Biochemist: What is the target, and where does the nanobody sit?

Structural biologist: It is a Lactobacillaceae acetyltransferase, from a group that includes ribosomal protein N-acetylases. The site spans helices, strands and loops, mixing aromatic and aliphatic surfaces with charged groups. All structures and outcomes here are computed predictions, without experimental testing.

Biochemist: The target sequence is: MPISTKRLYLRPFTPDDAPSIYQYAKNPKIGPIAGWPVHTSVANSRQLIEQYLMQATIYAVTLRDNPDEAIGSVGLEIVNKGGGKSFMGANDAEISYWIGEPFWGQGLIPEAAAAVIKDGFTTLGLSNIWCGYYDGNHQSKRVQMKLGFKPELTIDEMYNPILDDIRKEHFTKLKRTEWLRQNDQ

The starting nanobody, numbered sequentially along its chain, is: QVQLQESGGGLVQAGGSLRLSCTTSGFNAFYTVISWFRQAPGEEREFVGEIVPVYGITRYADSVKGRFTISRDNAKNTFYLQMNSLKTEDTAVYYCARWNPDSTKPYLPASASPWGQGTQVTVSS

The two are predicted to dock like this:
């Protein structure tokens, strides 16, 4: 089901999103910082959409006044459906997100993430939502703190087989019980 | 349940070719890493190669580069190891495995879980 926010319309991906996703995801400032490679073609973006992004808990980020243009992604990888990492609980998910460079600095990612977190806790009944950031990524750390995530653990040498590199990664967690307290007061 | 099953092993002459298959179930094989390892008698398992299907990335041990190719059947959860120009030192039991998401080290047997049962490849001179 689509989710509307003040400025955004979060909707399912379709294969027709591939040109706009490629336009933004070919930028080397986006993927590699977050642990995935630049997109290399429209066909490469379409394959990712068709094989992965069209899941029920993953959304294309669009502006409300231009809902046909996908400008990023926000989604939950559900642990009991094969997502996440083994230190996460079975009723947990990991949130991930990105948005095209022209849209940075406008608070759109926190807005999108907050909506997906709300859906995760209230509709999906998740116990915890996790997020990671690589050491030195101060922007991602600030976003996670703004959303209420708390530090949980750090892995000093986290291997990423996608990029074949090792980086220090911090993991944060947001508990459903704390989220409810903060949002029902 | 996460499962992997190898098949396609056999006896082949040096210089020959053989294709192994790895059929997977119980996990999303597109958004993970599938690795091939091999174990000769009395040796530890050694890395052969791997595929990251979501990005079409493949990597190979130096000993097999240019001779071995990993691929995926787009319609099925099946991965292939195509072995060409086989040498007697390629004789081993070959395993496919899923990359262990808790692993912090590349290319080690401890970095992969679970494993298939293995398939024997014997290269005669």
């Amino acid at each position: 089901m689509p989710i509307s926010t003040k400025r955004l319309y979060l909707r399912p991906f379709t294969p027709d999103d591939a040109p706009s996703i490629y336009q933004y995801a070919k930028n080397p400032k986006i993927g590699p910082i977050a642990g995935w490679p630049v997109h290399t073609s429209v066909a490469n973006s379409r394959q990712l959409i068709e094989q992965y992004l069209m899941q029920a808990t993953i959304y294309a980020v669009t502006l409300r006044d231009n809902p046909d243009e996908a400008i990023g992604s926000v989604g939950l990888e559900i642990v009991n459906k094969g997502g996440g990492k083994s230190f996460m609980g079975a009723n947990d998910a990991e949130i991930s997100y990105w948005i095209g460079e022209p849209f940075w600095g406008q608070g759109l990612i926190p807005e999108a993430a907050a909506a997906v977190i709300k859906d995760g806790f209230t509709t999906l009944g998740l116990s915890n939502i996790w997020c990671g950031y690589y050491d030195g990524n101060h922007q991602s750390k600030r976003v996670q703190m703004k959303l209420g995530f708390k530090p949980e653990l750090t892995i000093d040498e986290m291997y990423n087989p996608i990029l074949d590199d090792i980086r220090k990664e911090h993991f944060t967690k947001l508990k459903r019980t704390e989220w409810l307290r903060q949002n029902d007061q | 349940q996460v499962q992997l099953q190898e098949s396609g092993g056999g006896l082949v002459q040096a210089g020959g070719s053989l294709r192994l298959s790895c059929t997977t179930s119980g996990f999303n094989a597109f958004y993970t890493v599938i690795s091939w390892f091999r174990q000769a008698p009395g040796e530890e398992r050694e890395f052969v190669g791997e595929i990251v299907p979501v990005y079409g990335i493949t990597r190979y041990a130096d000993s097999v580069k240019g001779r071995f190719t990993i691929s995926r059947d787009n319609a099925k959860n099946t991965f292939y190891l195509q072995m060409n120009s086989l040498k007697t030192e390629d004789t081993a039991v070959y395993y496919c495995a899923r990359w262990n998401p808790d692993s912090t080290k590349p290319y080690l047997p401890a970095s992969a879980s679970p494993w298939g049962q293995g398939t024997q490849v014997t290269v005669s001179s």

What does W99R in CDR3 do?

Structural biologist: It ranks about the same, so the parent, our best design so far, stays. W99 lies against target Y159 and P161, while arginine keeps only Y159. That particular P161 contact seems dispensable.

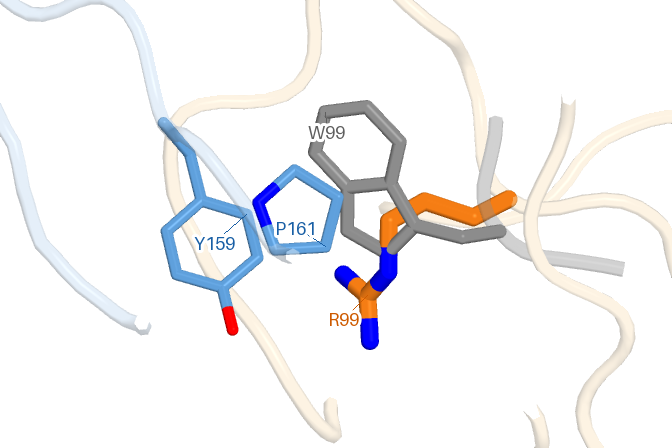
W99R beside target Y159 and P161, with the old side chain gray, the new one orange and target residues blue. Only one of the repeated predictions is pictured each time, with dashes for its possible hydrogen bonds; the discussion ignores those that don't recur across predictions.

Biochemist: And R59Y in CDR2?

Structural biologist: That is a large predicted loss. R59 hydrogen-bonds to the backbone of target P161 and I162 and forms a salt bridge with D164. Tyrosine lacks the charge and multiple donors, a plausible cause, though the variant cannot be placed reliably.

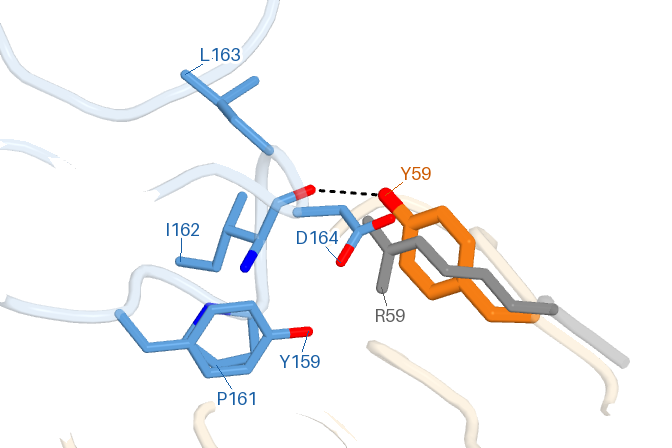
R59Y near target P161, I162 and D164.

Biochemist: What about Y31I+Y55H+K105F, one change in each CDR?

Structural biologist: It ranks worse. I31 keeps target Y52 and adds W36, but H55 holds only P37, giving up W36 and I162. Position 105 grazes the target either way. Binder R59 also loses its bond to target I162. No single change can be blamed.

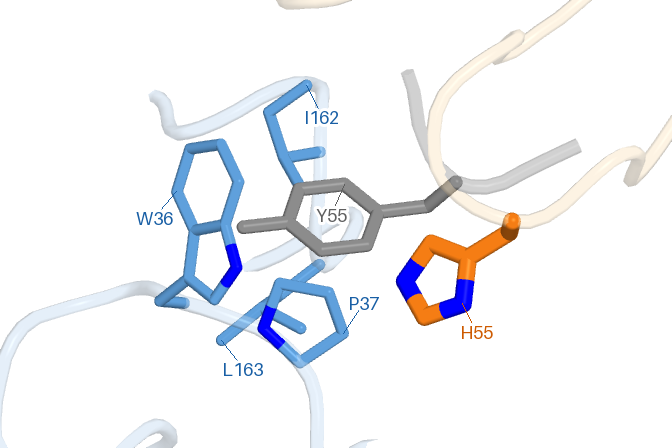
Y55H with target W36, P37 and I162.

Biochemist: How does Y55F fare alone?

Structural biologist: Predicted binding is essentially unchanged, and Y55 stays. Phenylalanine retains target P37 and I162 while losing W36, and CDR1 picks up contacts with target Q51 and L48. The hydroxyl appears unnecessary.

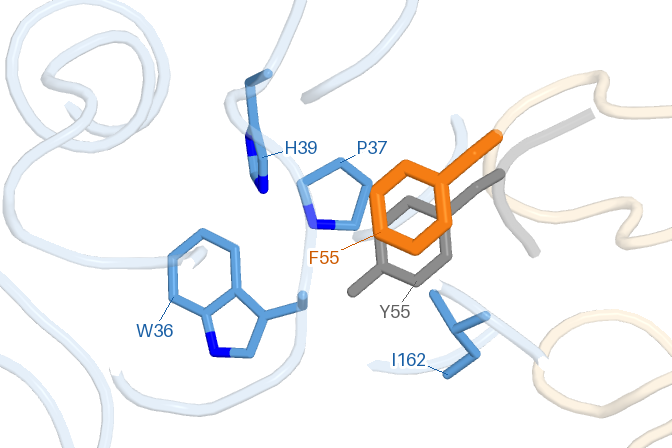
Y55F among target W36, P37, H39 and I162.

Biochemist: What happens with Y107R in CDR3?

Structural biologist: It is predicted to strengthen binding greatly and becomes the parent. A hydrogen bond to target D164 turns into a salt bridge, suggesting that the carboxylate prefers a positive partner. Binder Y31 also gains a hydrogen bond to target Q55 and settles against G82 and G83.

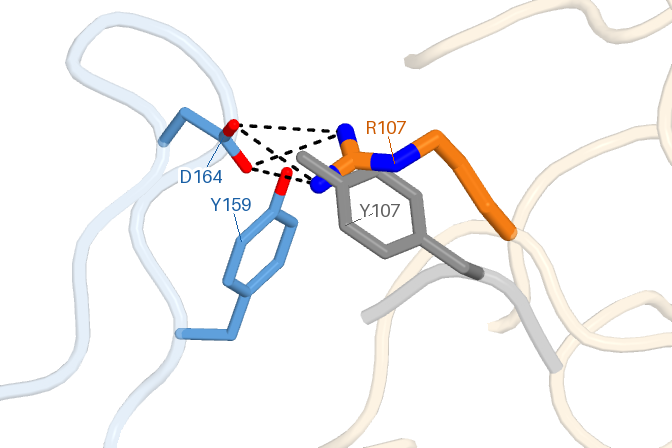
Y107R beside target Y159 and D164.

Biochemist: On that parent, what does Y31F+R59L+R107K do?

Structural biologist: It ranks far worse, with no trustworthy docking arrangement. F31 lacks the hydroxyl available to bond with target Q55, L59 cannot replace arginine's bonds to the target backbone, and K107 offers target D164 a shorter cation. Their effects cannot be separated.

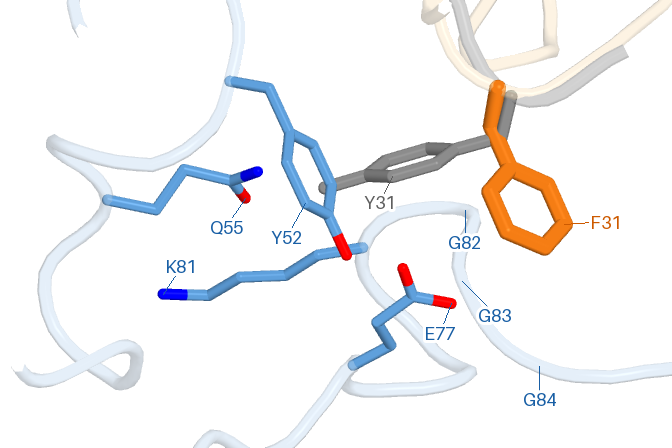
Y31F, laid onto the parent's pose, near target Y52, Q55, E77, G82 and G83.

Biochemist: And P106R in CDR3?

Structural biologist: It is predicted to diminish binding sharply. Arginine keeps proline's contact with target Y159 and even adds a salt bridge to D164, but binder Y31 loses target Q55, G82 and G83. An extra charge pair does not guarantee a better design.

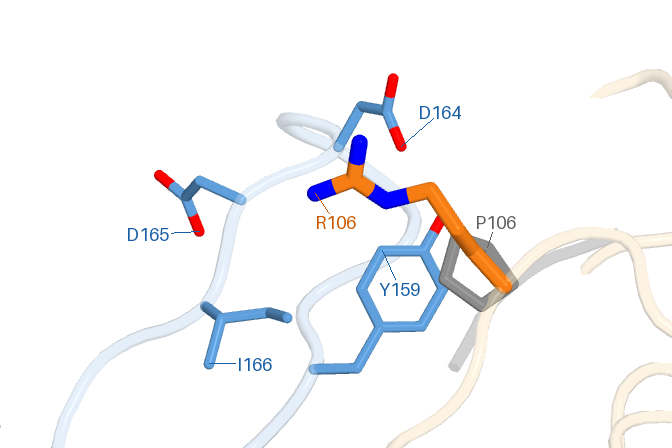
P106R near target Y159, D164, D165 and I166.

Biochemist: What about P106L?

Structural biologist: Again, a large predicted loss. Leucine also rests on target Y159, and the same Y31 contacts disappear. Since charged and hydrophobic replacements both suffer, I infer that proline's rigid backbone helps shape CDR3.

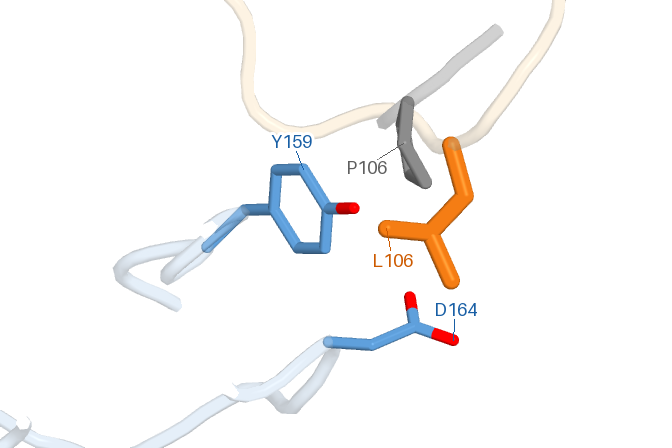
P106L with target Y159 and D164.

Biochemist: How does R107L compare with the parent?

Structural biologist: It ranks far worse. The salt bridge to target D164 vanishes, leucine finds no lasting partner, and the nanobody shifts. This fits a preference for a polar, ideally positive, side chain beside that acid.

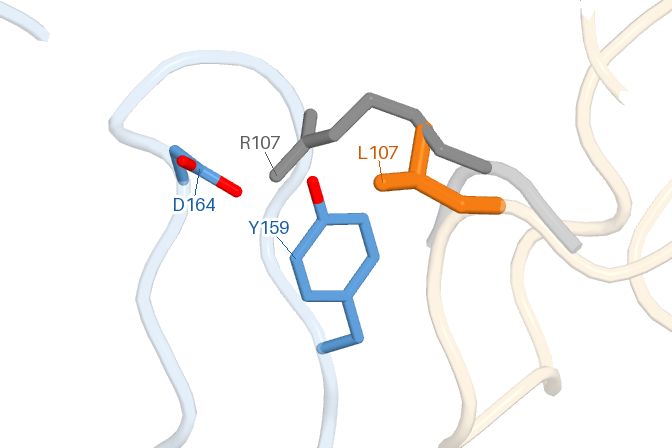
R107L beside target Y159 and D164.

Biochemist: What does Y55V do in CDR2?

Structural biologist: The ranking hardly moves, so the parent stays. Tyrosine touches target W36, P37, L48 and I162, whereas valine reaches only P37. The binder repositions, and new contacts from its N28 and F30 may compensate.

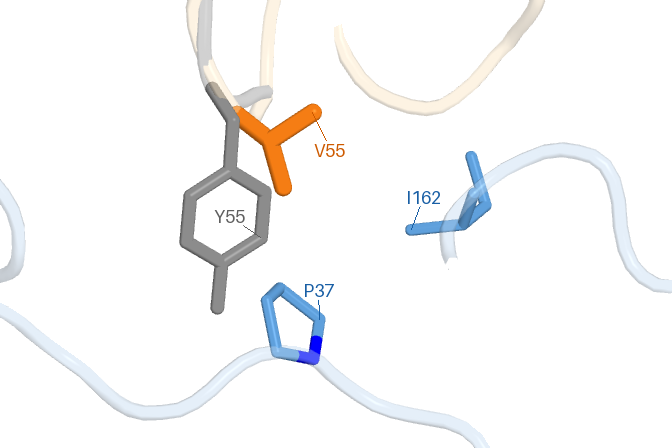
Y55V near target P37 and I162, with the parent laid onto the new pose.

Biochemist: And R59E?

Structural biologist: That is predicted to weaken binding severely. The bonds to the backbone of target P161 and I162 go, and the pose changes. Glutamate cannot donate to those carbonyls, and nearby D164 probably repels it.

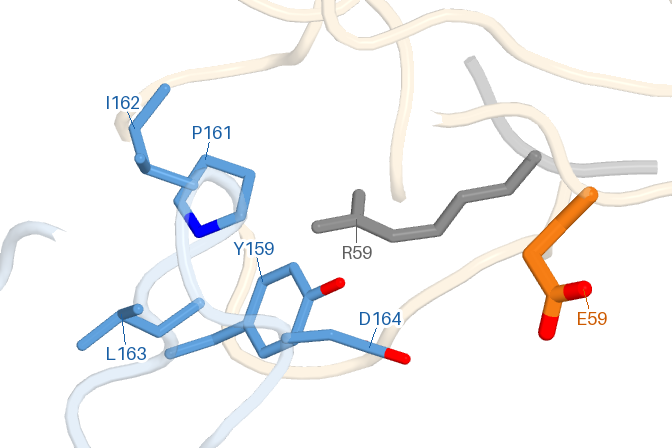
R59E with target P161, I162 and D164.

Biochemist: What comes of N28I+N100Q+A110E?

Structural biologist: A predicted gain, and all three changes carry forward. In CDR1, N28's hydrogen bond to the target K81 backbone gives way to one from I28's backbone to target Q55. In CDR3, Q100 now brushes target S86, while position 110 stays unengaged. The nanobody moves: its F27 settles against target Y52, Q55 and I58, as its Y31 leaves Y52 and Q55. That repacking may explain the gain, but no change is isolated.

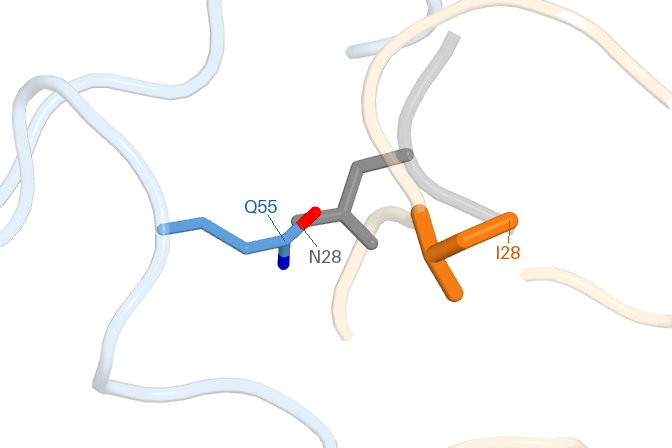
N28I beside target Q55, with the previous parent laid onto the new pose.

Biochemist: From there, what about G26S+F30W+R107K?

Structural biologist: It ranks level with the parent and is not kept. S26 remains marginal, and W30 retains phenylalanine's contacts with target W36, Y52 and I162, adding G35. R107 now hydrogen-bonds to target Y159, a contact lysine loses. Position 107 may matter less in this pose, or the changes may offset each other.

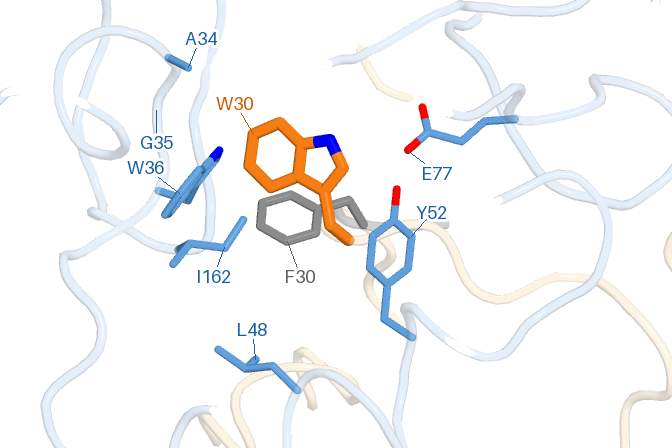
F30W among target G35, W36, Y52 and I162.

Biochemist: And S113D in CDR3?

Structural biologist: There is no appreciable predicted effect, and S113 stays. Neither residue engages the target consistently, although framework N74 gains a hydrogen bond to target Q51.

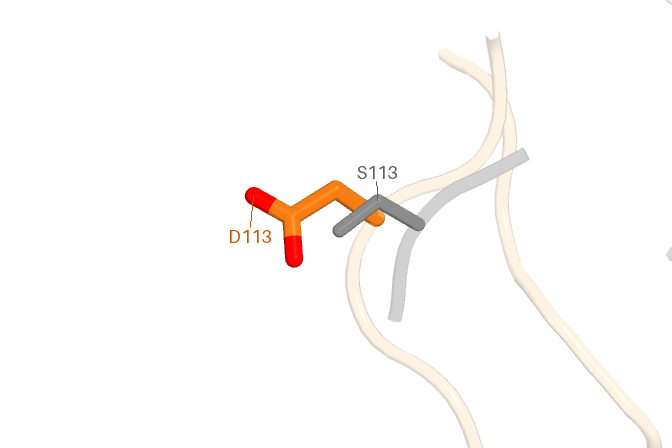
S113D, with no target residue close enough to draw.

Biochemist: What does P53A do in CDR2?

Structural biologist: It is predicted to boost binding and joins the parent. Proline only skims target Q51, and alanine has no stable contact. Framework R72 gains packing against Q51, while binder T104 leaves target E157. These contacts do not clearly explain the gain; a freer CDR2 backbone is one possibility.

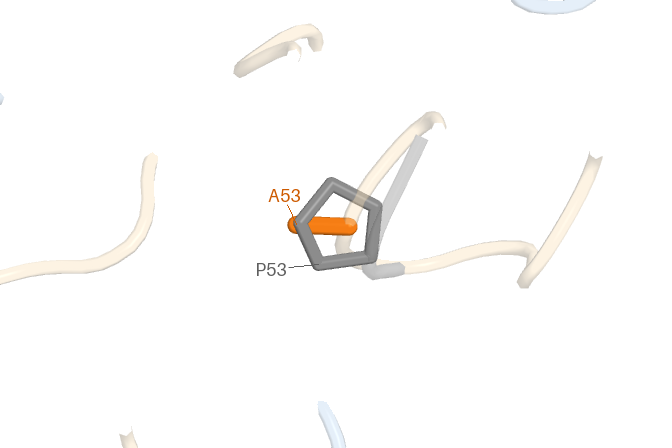
P53A, with no target residue within drawing range.

Biochemist: How about A29G in CDR1?

Structural biologist: It ranks about the same, so A29 stays. Alanine sits against target G83, whereas glycine only grazes Y52, E77 and G82. The methyl group seems to add little.

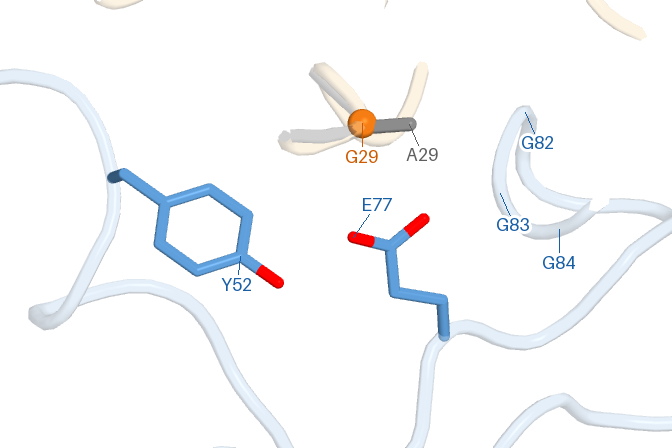
A29G near target Y52, E77, G82 and G83.

Biochemist: Which design is best overall?

Structural biologist: The one carrying N28I+P53A+N100Q+Y107R+A110E, which ranks far better than the start and has a confidently predicted interface. Its sequence is: QVQLQESGGGLVQAGGSLRLSCTTSGFIAFYTVISWFRQAPGEEREFVGEIVAVYGITRYADSVKGRFTISRDNAKNTFYLQMNSLKTEDTAVYYCARWQPDSTKPRLPESASPWGQGTQVTVSS

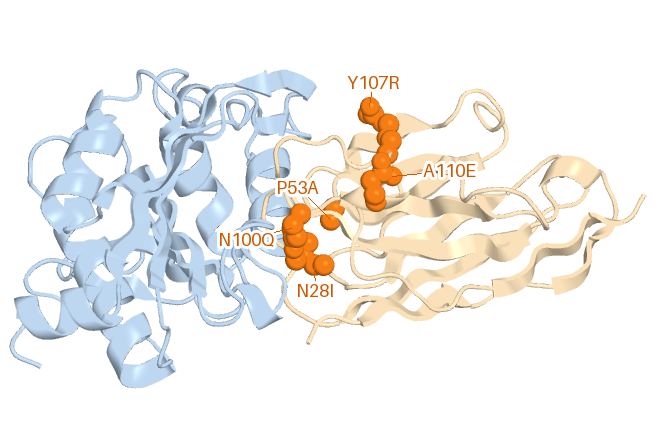
The final complex, with the target pale blue, the binder pale orange and side chains that differ from the start as orange spheres.

Biochemist: So what does this target want from a binder?

Structural biologist: The predictions favor an aromatic CDR1, with F27 against target Y52, Q55 and I58, F30 against W36, Y52 and I162, and Y31 against N160, P161 and I162. In CDR2 they favor arginine at 59, bonding to the target P161 backbone, while position 55 accepts tyrosine, phenylalanine or valine. Alanine is preferred to proline at 53.

CDR3 covers target Y159 with W99, K105 and P106, and hydrogen-bonds to target G82 and S86. Arginine at 107 is strongly favored in the earlier pose, where it pairs with target D164, though it is not among the final contacts. The predictions argue against tyrosine or glutamate at 59, leucine at 107, and replacing proline at 106, even when the replacement offers a new salt bridge.